Substitutions in an antibody Fv modelled against a turtle interleukin

Target, an interleukin from Durocryptodira (possibly a single domain): MRGLHALLLVSLLTCFSVRGRRVCGKEAIRVLQNVTKLLGDATDGTLYTPEDITVCMAENLNCFHTELRVIQWEHREHTASLSLLIRHLSQLEKLRTCKTDRQCHPCEGHREQPMPQFLSKLLEQLQWDCWVQGSNMHSCPSWPG

Starting Fv, with heavy and light chains each numbered sequentially: VH: QVQLQESGPGLVAPSQSLSITCTVSGFSLTKYSVNWVRQPPGKGLEWLGMIFKRDDTEYNSALKSRLSISKDNSKSQVFLKMNSLHTDDTARYYCARRKLRRFAYWGQGTTLTVSS VL: DIVLTQSPASLSASVGETVTITCRASGNIQSRLAWYQQKQGKSPQLLVYYNSKLADGVPSRFSGSGSGTQYSLKINSLQPEDFGSYYCQHLYSPPSTFGGGTKLEIK

Modelled complex:
């Protein structure tokens, strides 16, 4: 019984890994939509927000989840939802191992945006990633990932 | 405009309790946290603690047993209470509002002297 | 708790000089560092946040730099109004501790 469950889990993980370029953040999108409802415009501060979602995917994802950690102090009642979103973004970042010849902006080099615009841009980033992973096996401009 | 103003008793005897009030304007305590910082004469800044928008608190671990922070959202007031005062608690006490990565707004501070 | 060690504790300089103040953290604070200026009898005033971002209205002669556990504040071409005390603070995790301060005095 346990051996069958372990084989099934390994098969799912192996299948997922083999199709790593096709793995996208559908679950991260669902979690983000919930976080967006919970937070709304509750924070008056601003967050570094990558504007060009089509390049520097790993650096953008790093910036997004790092900025979410900044707001956890103010939203402790939502720590479980924020931590889950941060975990998904960190996992996606690790799967987007493409290198690029272009210089990527550090997180603090991006323009700061209010919470609603930050969350909206993150949604755009995840939706774009899912579109790219579903439509192009060589979506990484600087592979070999 | 965002403003914070501290008020307190000025002089208190050792072993007694302190209550300092931070009155805020230009923002709602239901949306923002408030921090307390003190500065003994001629010395540096010491973070004391904070109260979050939903009333939970964090304290400086060295002072936690003596500190209590509370608030009244309808009066726009935050309260710092400290028990068992020592002469070492003599300081200027500030309240400050955080704007994510910085303490962007500070009160002018109120001086507390703990003396016999 | 993360401890911030500022150096030097005091510094004498003349108008027009360039000075550097350092802040060392006991653990990696990932650039969550702010710098404050305090004039005698006044509240602290924010100069720099997130290591290198100037607060609104702060002259460009102020700059912050560093990473990990090592940070510095540089003041180019000191002006008479720059003398006072300087503090670093981390905002990485509670408690949000301050450095011990640096008193900048006119030579």
């Amino acid at each position: 019984m346990r051996g069958l469950h372990a084989l099934l889990l390994v098969s799912l993980l192996t299948c997922f890994s083999v199709r790593g370029r096709r793995v996208c953040g559908k679950e991260a999108i669902r979690v983000l939509q919930n976080v967006t409802k919970l937070l709304g415009d509750a924070t008056d501060g601003t967050l570094y927000t990558p504007e060009d979602i089509t390049v520097c995917m790993a650096e953008n994802l790093n910036c997004f989840h790092t900025e979410l950690r900044v707001i956890q102090w103010e939203h402790r009642e939502h720590t479980a939802s924020l931590s889950l979103l941060i975990r998904h973004l960190s996992q996606l970042e690790k799967l987007r191992t493409c290198k690029t010849d272009r210089q990527c902006h550090p997180c603090e080099g991006h323009r700061e945006q209010p919470m609603p615009q930050f969350l909206s841009k993150l949604l755009e980033q995840l939706q774009w990633d899912c579109w790219v992973q579903g439509s192009n096996m060589h979506s990484c401009p600087s592979w070999p990932g | 405009q965002v403003q914070l103003q501290e008020s307190g008793p000025g002089l208190v005897a050792p072993s007694q309790s302190l209550s300092i009030t931070c009155t805020v304007s230009g923002f709602s305590l239901t949306k923002y946290s408030v921090n307390w910082v003190r500065q003994p004469p001629g010395k540096g800044l010491e973070w004391l603690g904070m109260i979050f928008k939903r009333d939970d608190t964090e304290y400086n671990s060295a002072l936690k047993s003596r500190l209590s922070i509370s608030k009244d959202n309808s009066k726009s007031q935050v309260f710092l209470k400290m028990n068992s005062l020592h002469t070492d608690d003599t300081a200027r006490y500030y309240c400050a509002r955080r704007k994510l990565r910085r303490f962007a707004y500070w009160g002018q501070g109120t001086t507390l002297t703990v003396s016999s | 708790d993360i401890v911030l060690t500022q150096s030097p504790a005091s510094l004498s300089a003349s108008v027009g000089e360039t000075v550097t103040i350092t802040c060392r953290a006991s653990g990696n604070i990932q650039s969550r560092l702010a710098w404050y200026q305090q004039k005698q009898g006044k509240s602290p005033q924010l100069l720099v946040y997130y290591n290198s971002k100037l607060a609104d209205g702060v002259p460009s002669r102020f700059s912050g730099s560093g990473s990990g556990t090592q940070y510095s504040l540089k003041i180019n071409s000191l002006q008479p109004e720059d003398f006072g005390s300087y503090y670093c603070q981390h905002l990485y995790s509670p408690p949000s501790t301050f450095g011990g301060g640096t008193k900048l005095e006119i030579k």

Every structure and effect reported here comes from computational prediction, and none has been measured.

1. The light Arg32Ile mutant should bind the target far more avidly than the starting design. In CDR-L1, the arginine hydrogen-bonds to the backbone of target Thr66, whereas isoleucine packs against Thr66 and Val70. Light Gln30 also gains hydrogen bonds to target Thr66 and Arg69. A compact hydrophobic side chain probably suits this helical surface better than a cation placed near target Arg69. The variant becomes the template, the design on which subsequent substitutions are made.

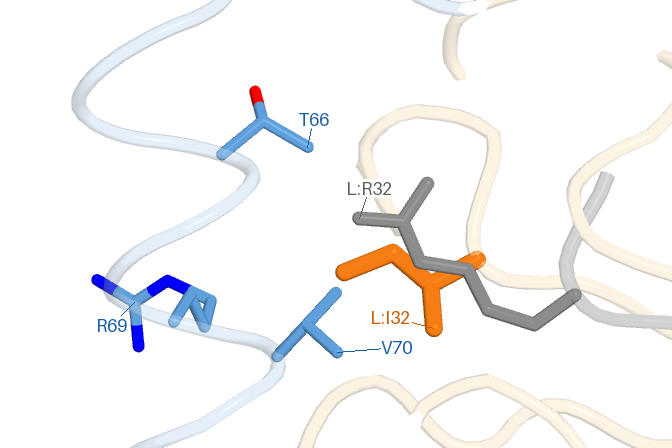
Light Arg32Ile beside target Thr66, Arg69 and Val70, with the old side chain gray, the new one orange and target residues blue. Only one of the repeated predictions is pictured each time, with dashes for its possible hydrogen bonds; the text goes by what most predictions agree on, which may be fewer bonds.

2. Introducing heavy Tyr32Phe and Ser33Leu with light Tyr49Arg and Ser93Asp is predicted to decrease affinity sharply. No reliable complex emerges. In the template's CDR-H1, heavy Tyr32 and Ser33 hydrogen-bond to target Asp44 and Glu74, respectively, while the two light positions only graze the target. Removing hydroxyls that face carboxylates is a plausible cause, although neither change is tested alone. The template is retained.

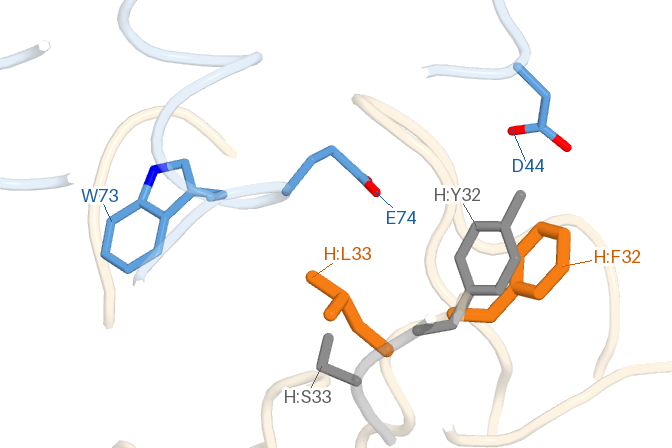
Heavy Ser33Leu and Tyr32Phe with target Asp44, Trp73 and Glu74.

3. The binder with heavy Arg54Leu, Asp56Ser and Arg98Lys should bind more avidly than the template. In CDR-H2, Leu54 preserves the packing on target Glu77, and Ser56 replaces a salt bridge to target Arg76 with a hydrogen bond. In CDR-H3, Lys98 still lies against target Trp73 and adds a hydrogen bond to the Val70 backbone. Light Leu91 also comes to rest on that tryptophan. Closer packing there may account for the gain, but no single substitution can be credited. All three are carried forward.

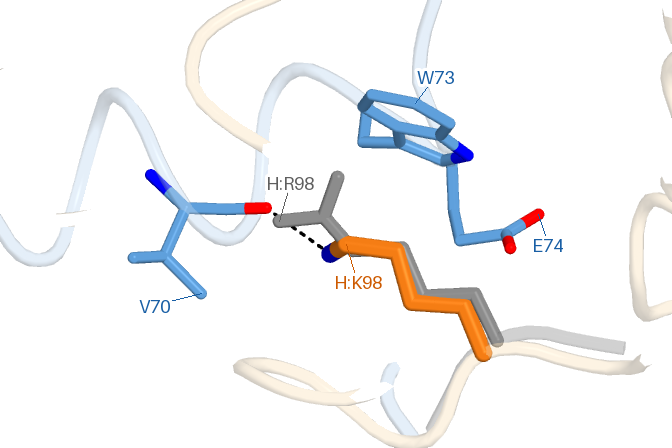
Heavy Arg98Lys with target Val70, Trp73 and Glu74.

4. The expectation is that heavy Lys53Pro and Thr57Ala, together with light Gln30Arg, weaken binding. Proline forfeits the salt bridge from heavy Lys53 to target Glu77, while heavy position 57 has little contact in either form. Light Arg30 keeps the hydrogen bonds to target His65 and Thr66 and reaches the Asn62 backbone, but gives up the bond to Arg69. The lost salt bridge may contribute, as may the restriction proline places on CDR-H2. The template stands.

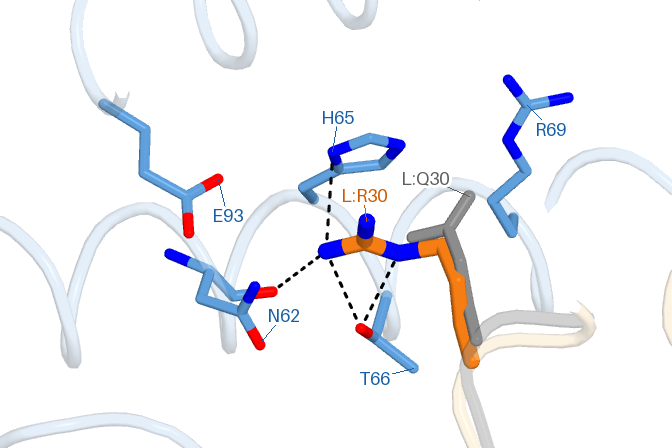
Light Gln30Arg with target Asn62, His65, Thr66 and Arg69.

5. Should heavy Ser33Asp be combined with light Lys53Glu and Leu91Pro, recognition of the target is predicted to deteriorate severely. The variant has no well-defined binding position and is set aside. Judging from the template, heavy Asp33 would face target Glu74, and light Glu53 would lie near target Glu108, each opposing a like charge. Proline would also replace the CDR-L3 leucine that packs on target Trp73. Any of these could be responsible.

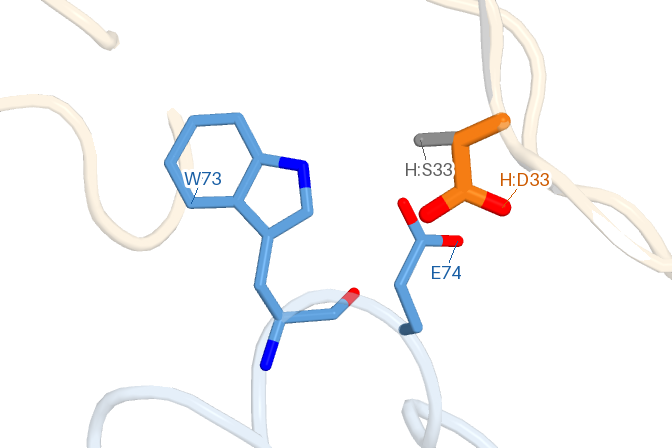
Heavy Ser33Asp laid onto the template's pose, with target Trp73 and Glu74.

6. The mutant carrying heavy Asn35Met, Met50Ile and Lys53Asn with light Ser96Met should bind far less avidly than the template. Its placement is too uncertain to assign contacts. In the template, heavy Met50 and light Ser96 pack on target Trp73, with heavy Asn35 at the margin, so these substitutions may distort the pocket around the indole ring. Heavy Asn53 also lacks the charge that pairs with target Glu77. None is adopted.

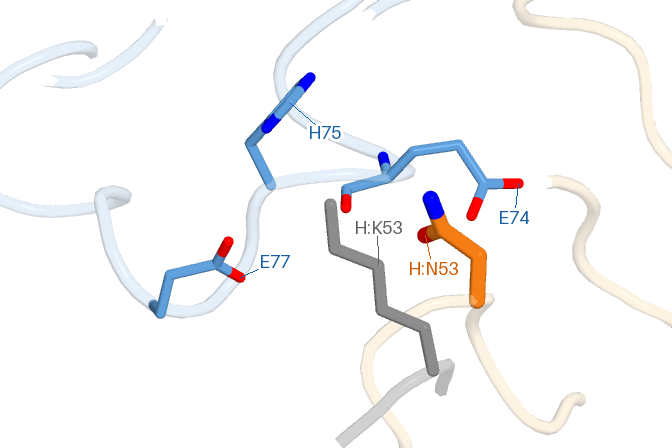
Heavy Lys53Asn laid onto the template's pose, with target Glu74, His75 and Glu77.

7. Introducing heavy Glu58Tyr with light Leu91Trp and Tyr92His is expected to lower affinity greatly. No dependable arrangement of the complex is found. The template's heavy Glu58 forms a salt bridge with target Arg76, light Leu91 packs on target Trp73, and light Tyr92 both contacts and hydrogen-bonds to target Arg69. Crowding by the new aromatic rings is one possible explanation. The template is unchanged.

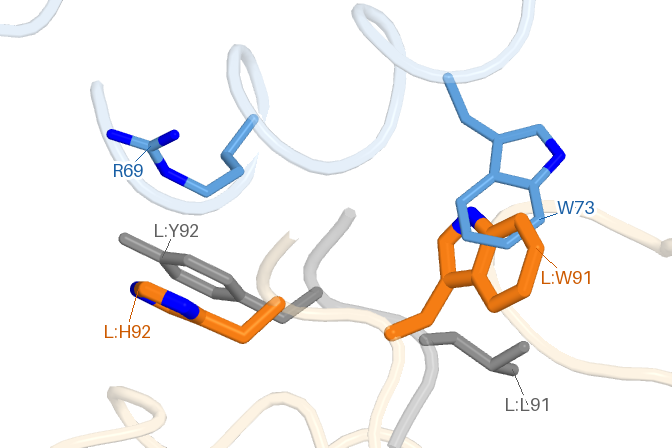
Light Leu91Trp and Tyr92His laid onto the template's pose, with target Arg69 and Trp73.

8. The binder with heavy Phe52Tyr and light Ile32Asn and Leu91Ile should bind much less avidly than the template. Heavy Tyr52 packs on target Arg76 as phenylalanine does. Light Asn32, however, only brushes target Val70, where isoleucine covers Thr66, Arg69 and Val70, and light Ile91 largely withdraws from target Trp73. Light Gln30 also loses hydrogen bonds to target His65 and Thr66. The result is consistent with a preference for hydrophobic packing at light position 32, although the other substitutions may contribute. The variant is discarded.

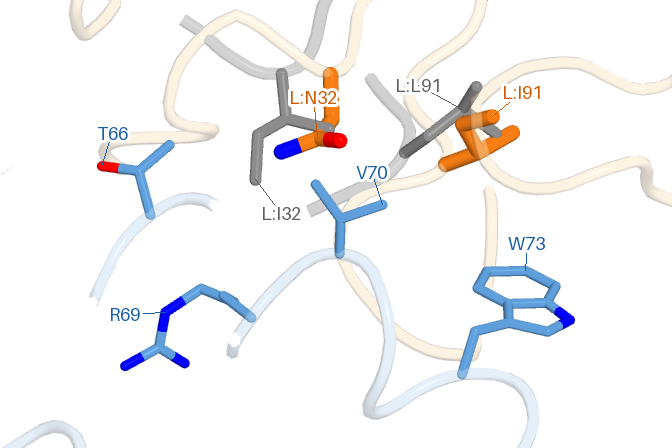
Light Ile32Asn and Leu91Ile with target Thr66, Arg69, Val70 and Trp73.

9. The prediction is that light Pro94Glu weakens binding drastically. This substitution alone leaves the complex without a credible geometry. The proline packs on target Trp73 and probably helps to shape CDR-L3. Glutamate would relax that backbone constraint and place a charge where a nonpolar ring meets the indole. Proline is kept.

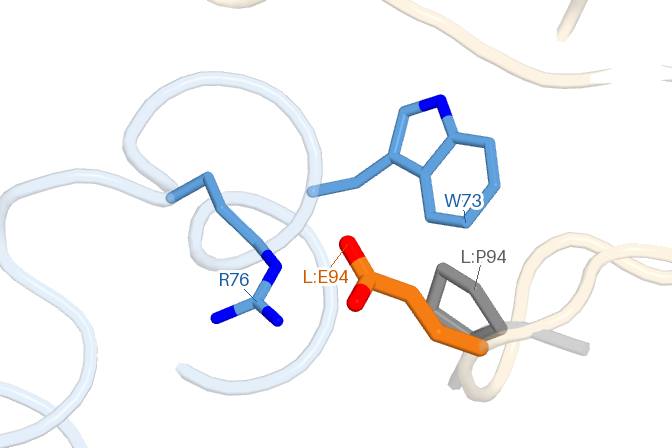
Light Pro94Glu with target Trp73 and Arg76.

10. Should heavy Lys98Arg be made with light Gln30Ser and Tyr92Leu, recognition is expected to deteriorate. The restored heavy arginine packs on target Trp73 but lacks the lysine's hydrogen bond to the Val70 backbone. Light Ser30 appears too short to maintain the bonds to target His65, Thr66 and Arg69, and light Leu92 only skims that arginine. Light Ile32 also loses its contact with target Arg69, and light Leu91 its contact with Trp73. With the losses spread so widely, no one cause is evident. The template remains.

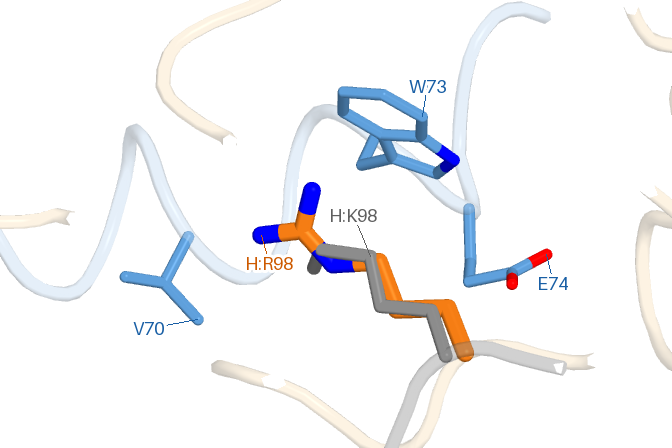
Heavy Lys98Arg with target Val70, Trp73 and Glu74.

11. The mutant combining heavy Tyr32Gly and Lys98Ile with light Tyr50Trp and Lys53Trp should bind less avidly than the template. Heavy Gly32 abandons the packing on target Asp44, and heavy Ile98 meets target Trp73 through a backbone hydrogen bond in place of packing. In CDR-L2, Trp50 lies on target Thr66 and Arg69, losing the tyrosine's hydrogen bond to Glu67, while light Trp53 takes over contacts with target Tyr48, Cys107 and Glu108. The binder shifts on the target, and the new contacts apparently fail to compensate. These substitutions are not retained.

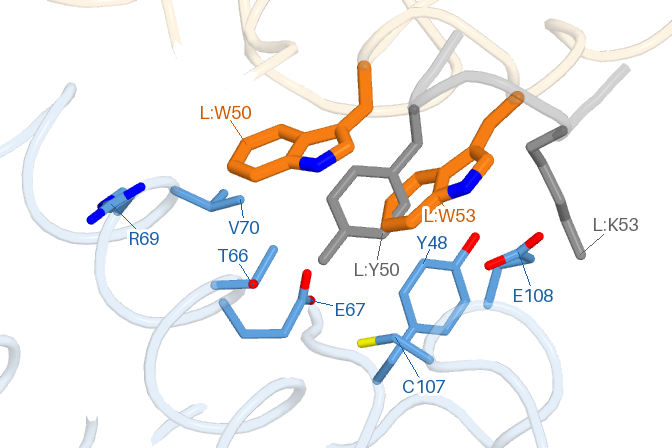
Light Tyr50Trp and Lys53Trp with target Tyr48, Thr66, Glu67, Arg69, Cys107 and Glu108.

12. Introducing heavy Glu58Thr with light Gln30Arg, Tyr92Leu and Ser93Glu is predicted to increase affinity. Heavy Thr58 exchanges a salt bridge to target Arg76 for a hydrogen bond, and heavy Phe52 gains packing on target Glu74, His75 and Glu77. Light Arg30 hydrogen-bonds to target His65, Thr66 and the Asn62 backbone, but lies near the like charge of Arg69. Light Leu92 packs on that arginine, and light Glu93 forms a salt bridge with it. Gln30Arg and Tyr92Leu each appear earlier in a variant predicted to be weaker, so context may matter, with the glutamate perhaps offsetting the repulsion. This variant becomes the template.

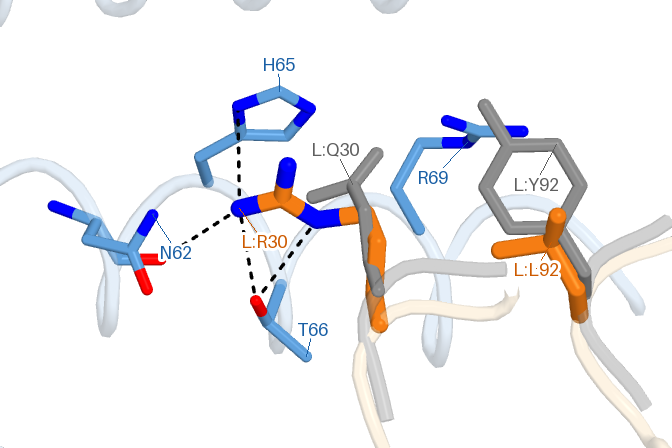
Light Gln30Arg and Tyr92Leu with target Asn62, His65, Thr66 and Arg69.

13. The binder with heavy Lys53Pro, Lys99Leu and Arg101His should bind less avidly than the template. Heavy Pro53 loses the bonds to target Glu77 and the Glu74 backbone, and heavy Leu99 no longer rests on target Asp44. Heavy His101 still packs on target Tyr48 and Val70, but offers a hydrogen bond to Glu67 where arginine forms salt bridges with Glu67 and Glu112. Removing positive charge from this acidic surface probably underlies the decline. The template is kept.

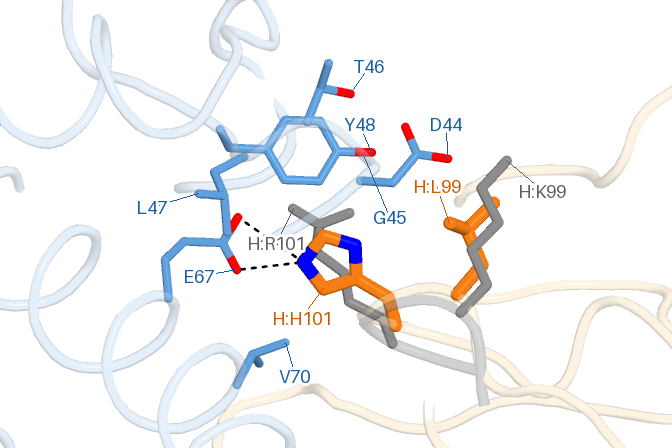
Heavy Arg101His and Lys99Leu with target Asp44, Tyr48, Glu67 and Val70.

14. The expectation is that heavy Tyr32Asn, Lys53Pro and Leu100Pro together weaken binding substantially. Heavy Asn32 scarcely reaches target Asp44, and heavy Pro53 holds no stable contact. In CDR-H3, Leu100 packs against target Gly45, Thr46, Leu47 and Val70, of which proline retains only Gly45. All three heavy loops thus lose contacts, and the variant is not pursued.

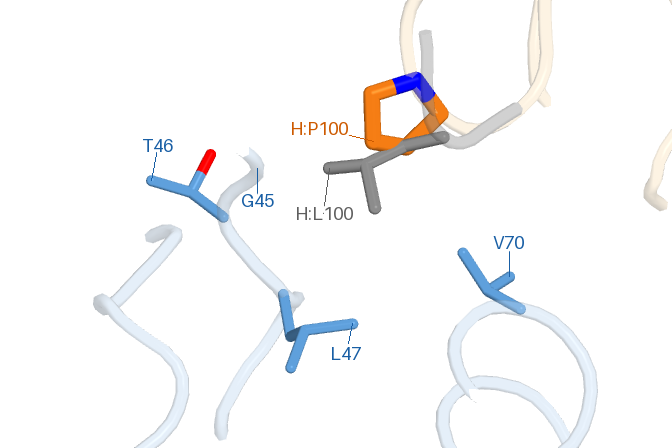
Heavy Leu100Pro with target Gly45, Thr46, Leu47 and Val70.

15. Should heavy Leu100Pro be made alone, recognition is predicted to deteriorate. Proline again touches only target Gly45, and heavy Phe52 loses its packing on target His75 and Glu77. A new salt bridge from heavy Lys98 to target Glu74 does not make up the difference. Leucine presumably has the reach to fill the space between the target's loop and helix. The decline is smaller than in variant 14, suggesting that the changes at heavy positions 32 and 53 jointly add a cost there. Leucine is retained.

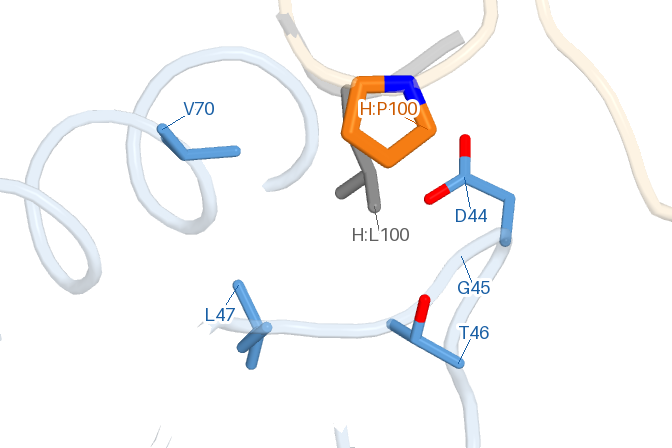
Heavy Leu100Pro with target Asp44, Gly45, Thr46, Leu47 and Val70.

16. The heavy Lys53Pro, Leu100Pro and Arg101His mutant should bind far less avidly than the template. Heavy Pro100 now packs only on target Val70, while heavy Pro53 and His101 give up the salt bridges to target Glu77, Glu67 and Glu112. The decline exceeds that of Leu100Pro alone, as would be expected if lost charge pairing compounds lost packing. The template stands.

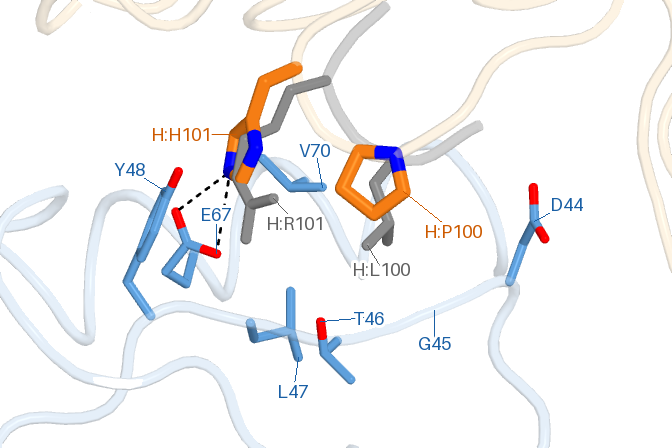
Heavy Arg101His and Leu100Pro with target Gly45, Thr46, Leu47, Tyr48, Glu67 and Val70.

17. Introducing heavy Leu100Thr with light Arg30Tyr, Ile32His and Pro94Phe is predicted to decrease affinity markedly. The complex cannot be placed with confidence. The substitutions replace light Arg30, which hydrogen-bonds to the target helix, and the nonpolar residues that pack on target Leu47, Val70 and Trp73. Heavy position 100 and light positions 32 and 94 are each sensitive in single substitutions, but their shares here cannot be separated. None is carried forward.

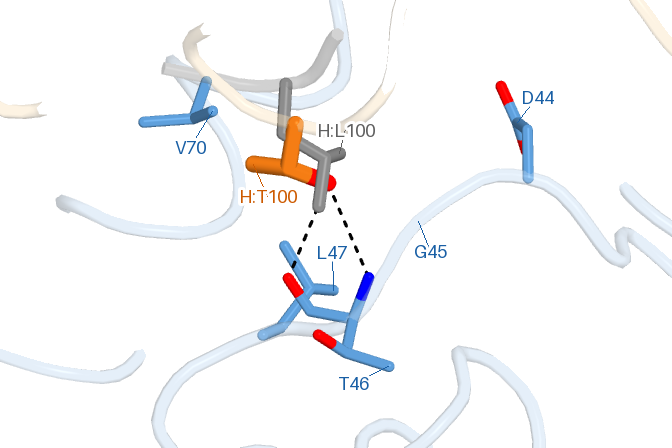
Heavy Leu100Thr with target Gly45, Thr46, Leu47 and Val70.

The best design overall is variant 12, which has a confidently modelled interface and is predicted to bind far more avidly than the starting Fv. It carries heavy Arg54Leu, Asp56Ser, Glu58Thr and Arg98Lys, and light Gln30Arg, Arg32Ile, Tyr92Leu and Ser93Glu.

Final sequence: VH: QVQLQESGPGLVAPSQSLSITCTVSGFSLTKYSVNWVRQPPGKGLEWLGMIFKLDSTTYNSALKSRLSISKDNSKSQVFLKMNSLHTDDTARYYCARKKLRRFAYWGQGTTLTVSS VL: DIVLTQSPASLSASVGETVTITCRASGNIRSILAWYQQKQGKSPQLLVYYNSKLADGVPSRFSGSGSGTQYSLKINSLQPEDFGSYYCQHLLEPPSTFGGGTKLEIK

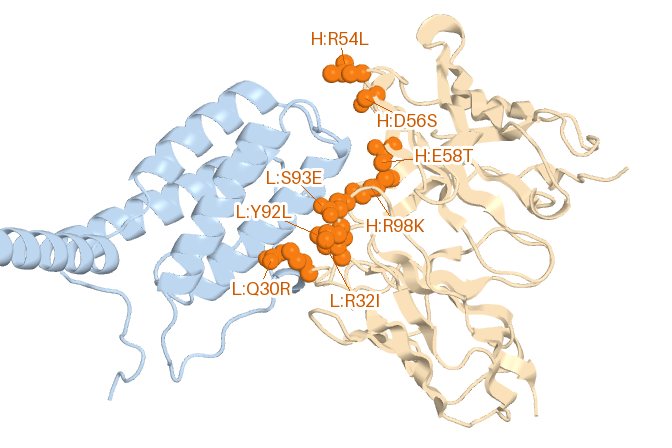
The final complex, with the target pale blue, the binder pale orange and side chains that differ from the start shown as orange spheres.

For this target, the predictions favor a nonpolar centre bordered by complementary polar groups. The clearest evidence, from single substitutions, supports a compact hydrophobic residue at light position 32 against target Thr66 and Val70, leucine at heavy position 100 against the Gly45 to Leu47 loop, and proline at light position 94 against Trp73. Heavy Met50, Lys98 and Phe103 and light Leu91 and Ser96 complete the pocket around that tryptophan.

Combined substitutions suggest, less firmly, that the target's acidic residues are best met by cations and hydroxyls: heavy Arg101 for Glu67 and Glu112, heavy Lys53 for Glu77, heavy Ser33 for Glu74, and heavy Tyr32 for Asp44. Target Arg69 accommodates light Leu92 and Glu93, while heavy Phe52 and Thr58 serve target Arg76 without a salt bridge. The predictions disfavor charged or polar residues at light position 32, proline at heavy positions 53 and 100, acidic groups facing the target's carboxylates, and added bulk or charge in the CDR-L3 residues lining the Trp73 pocket.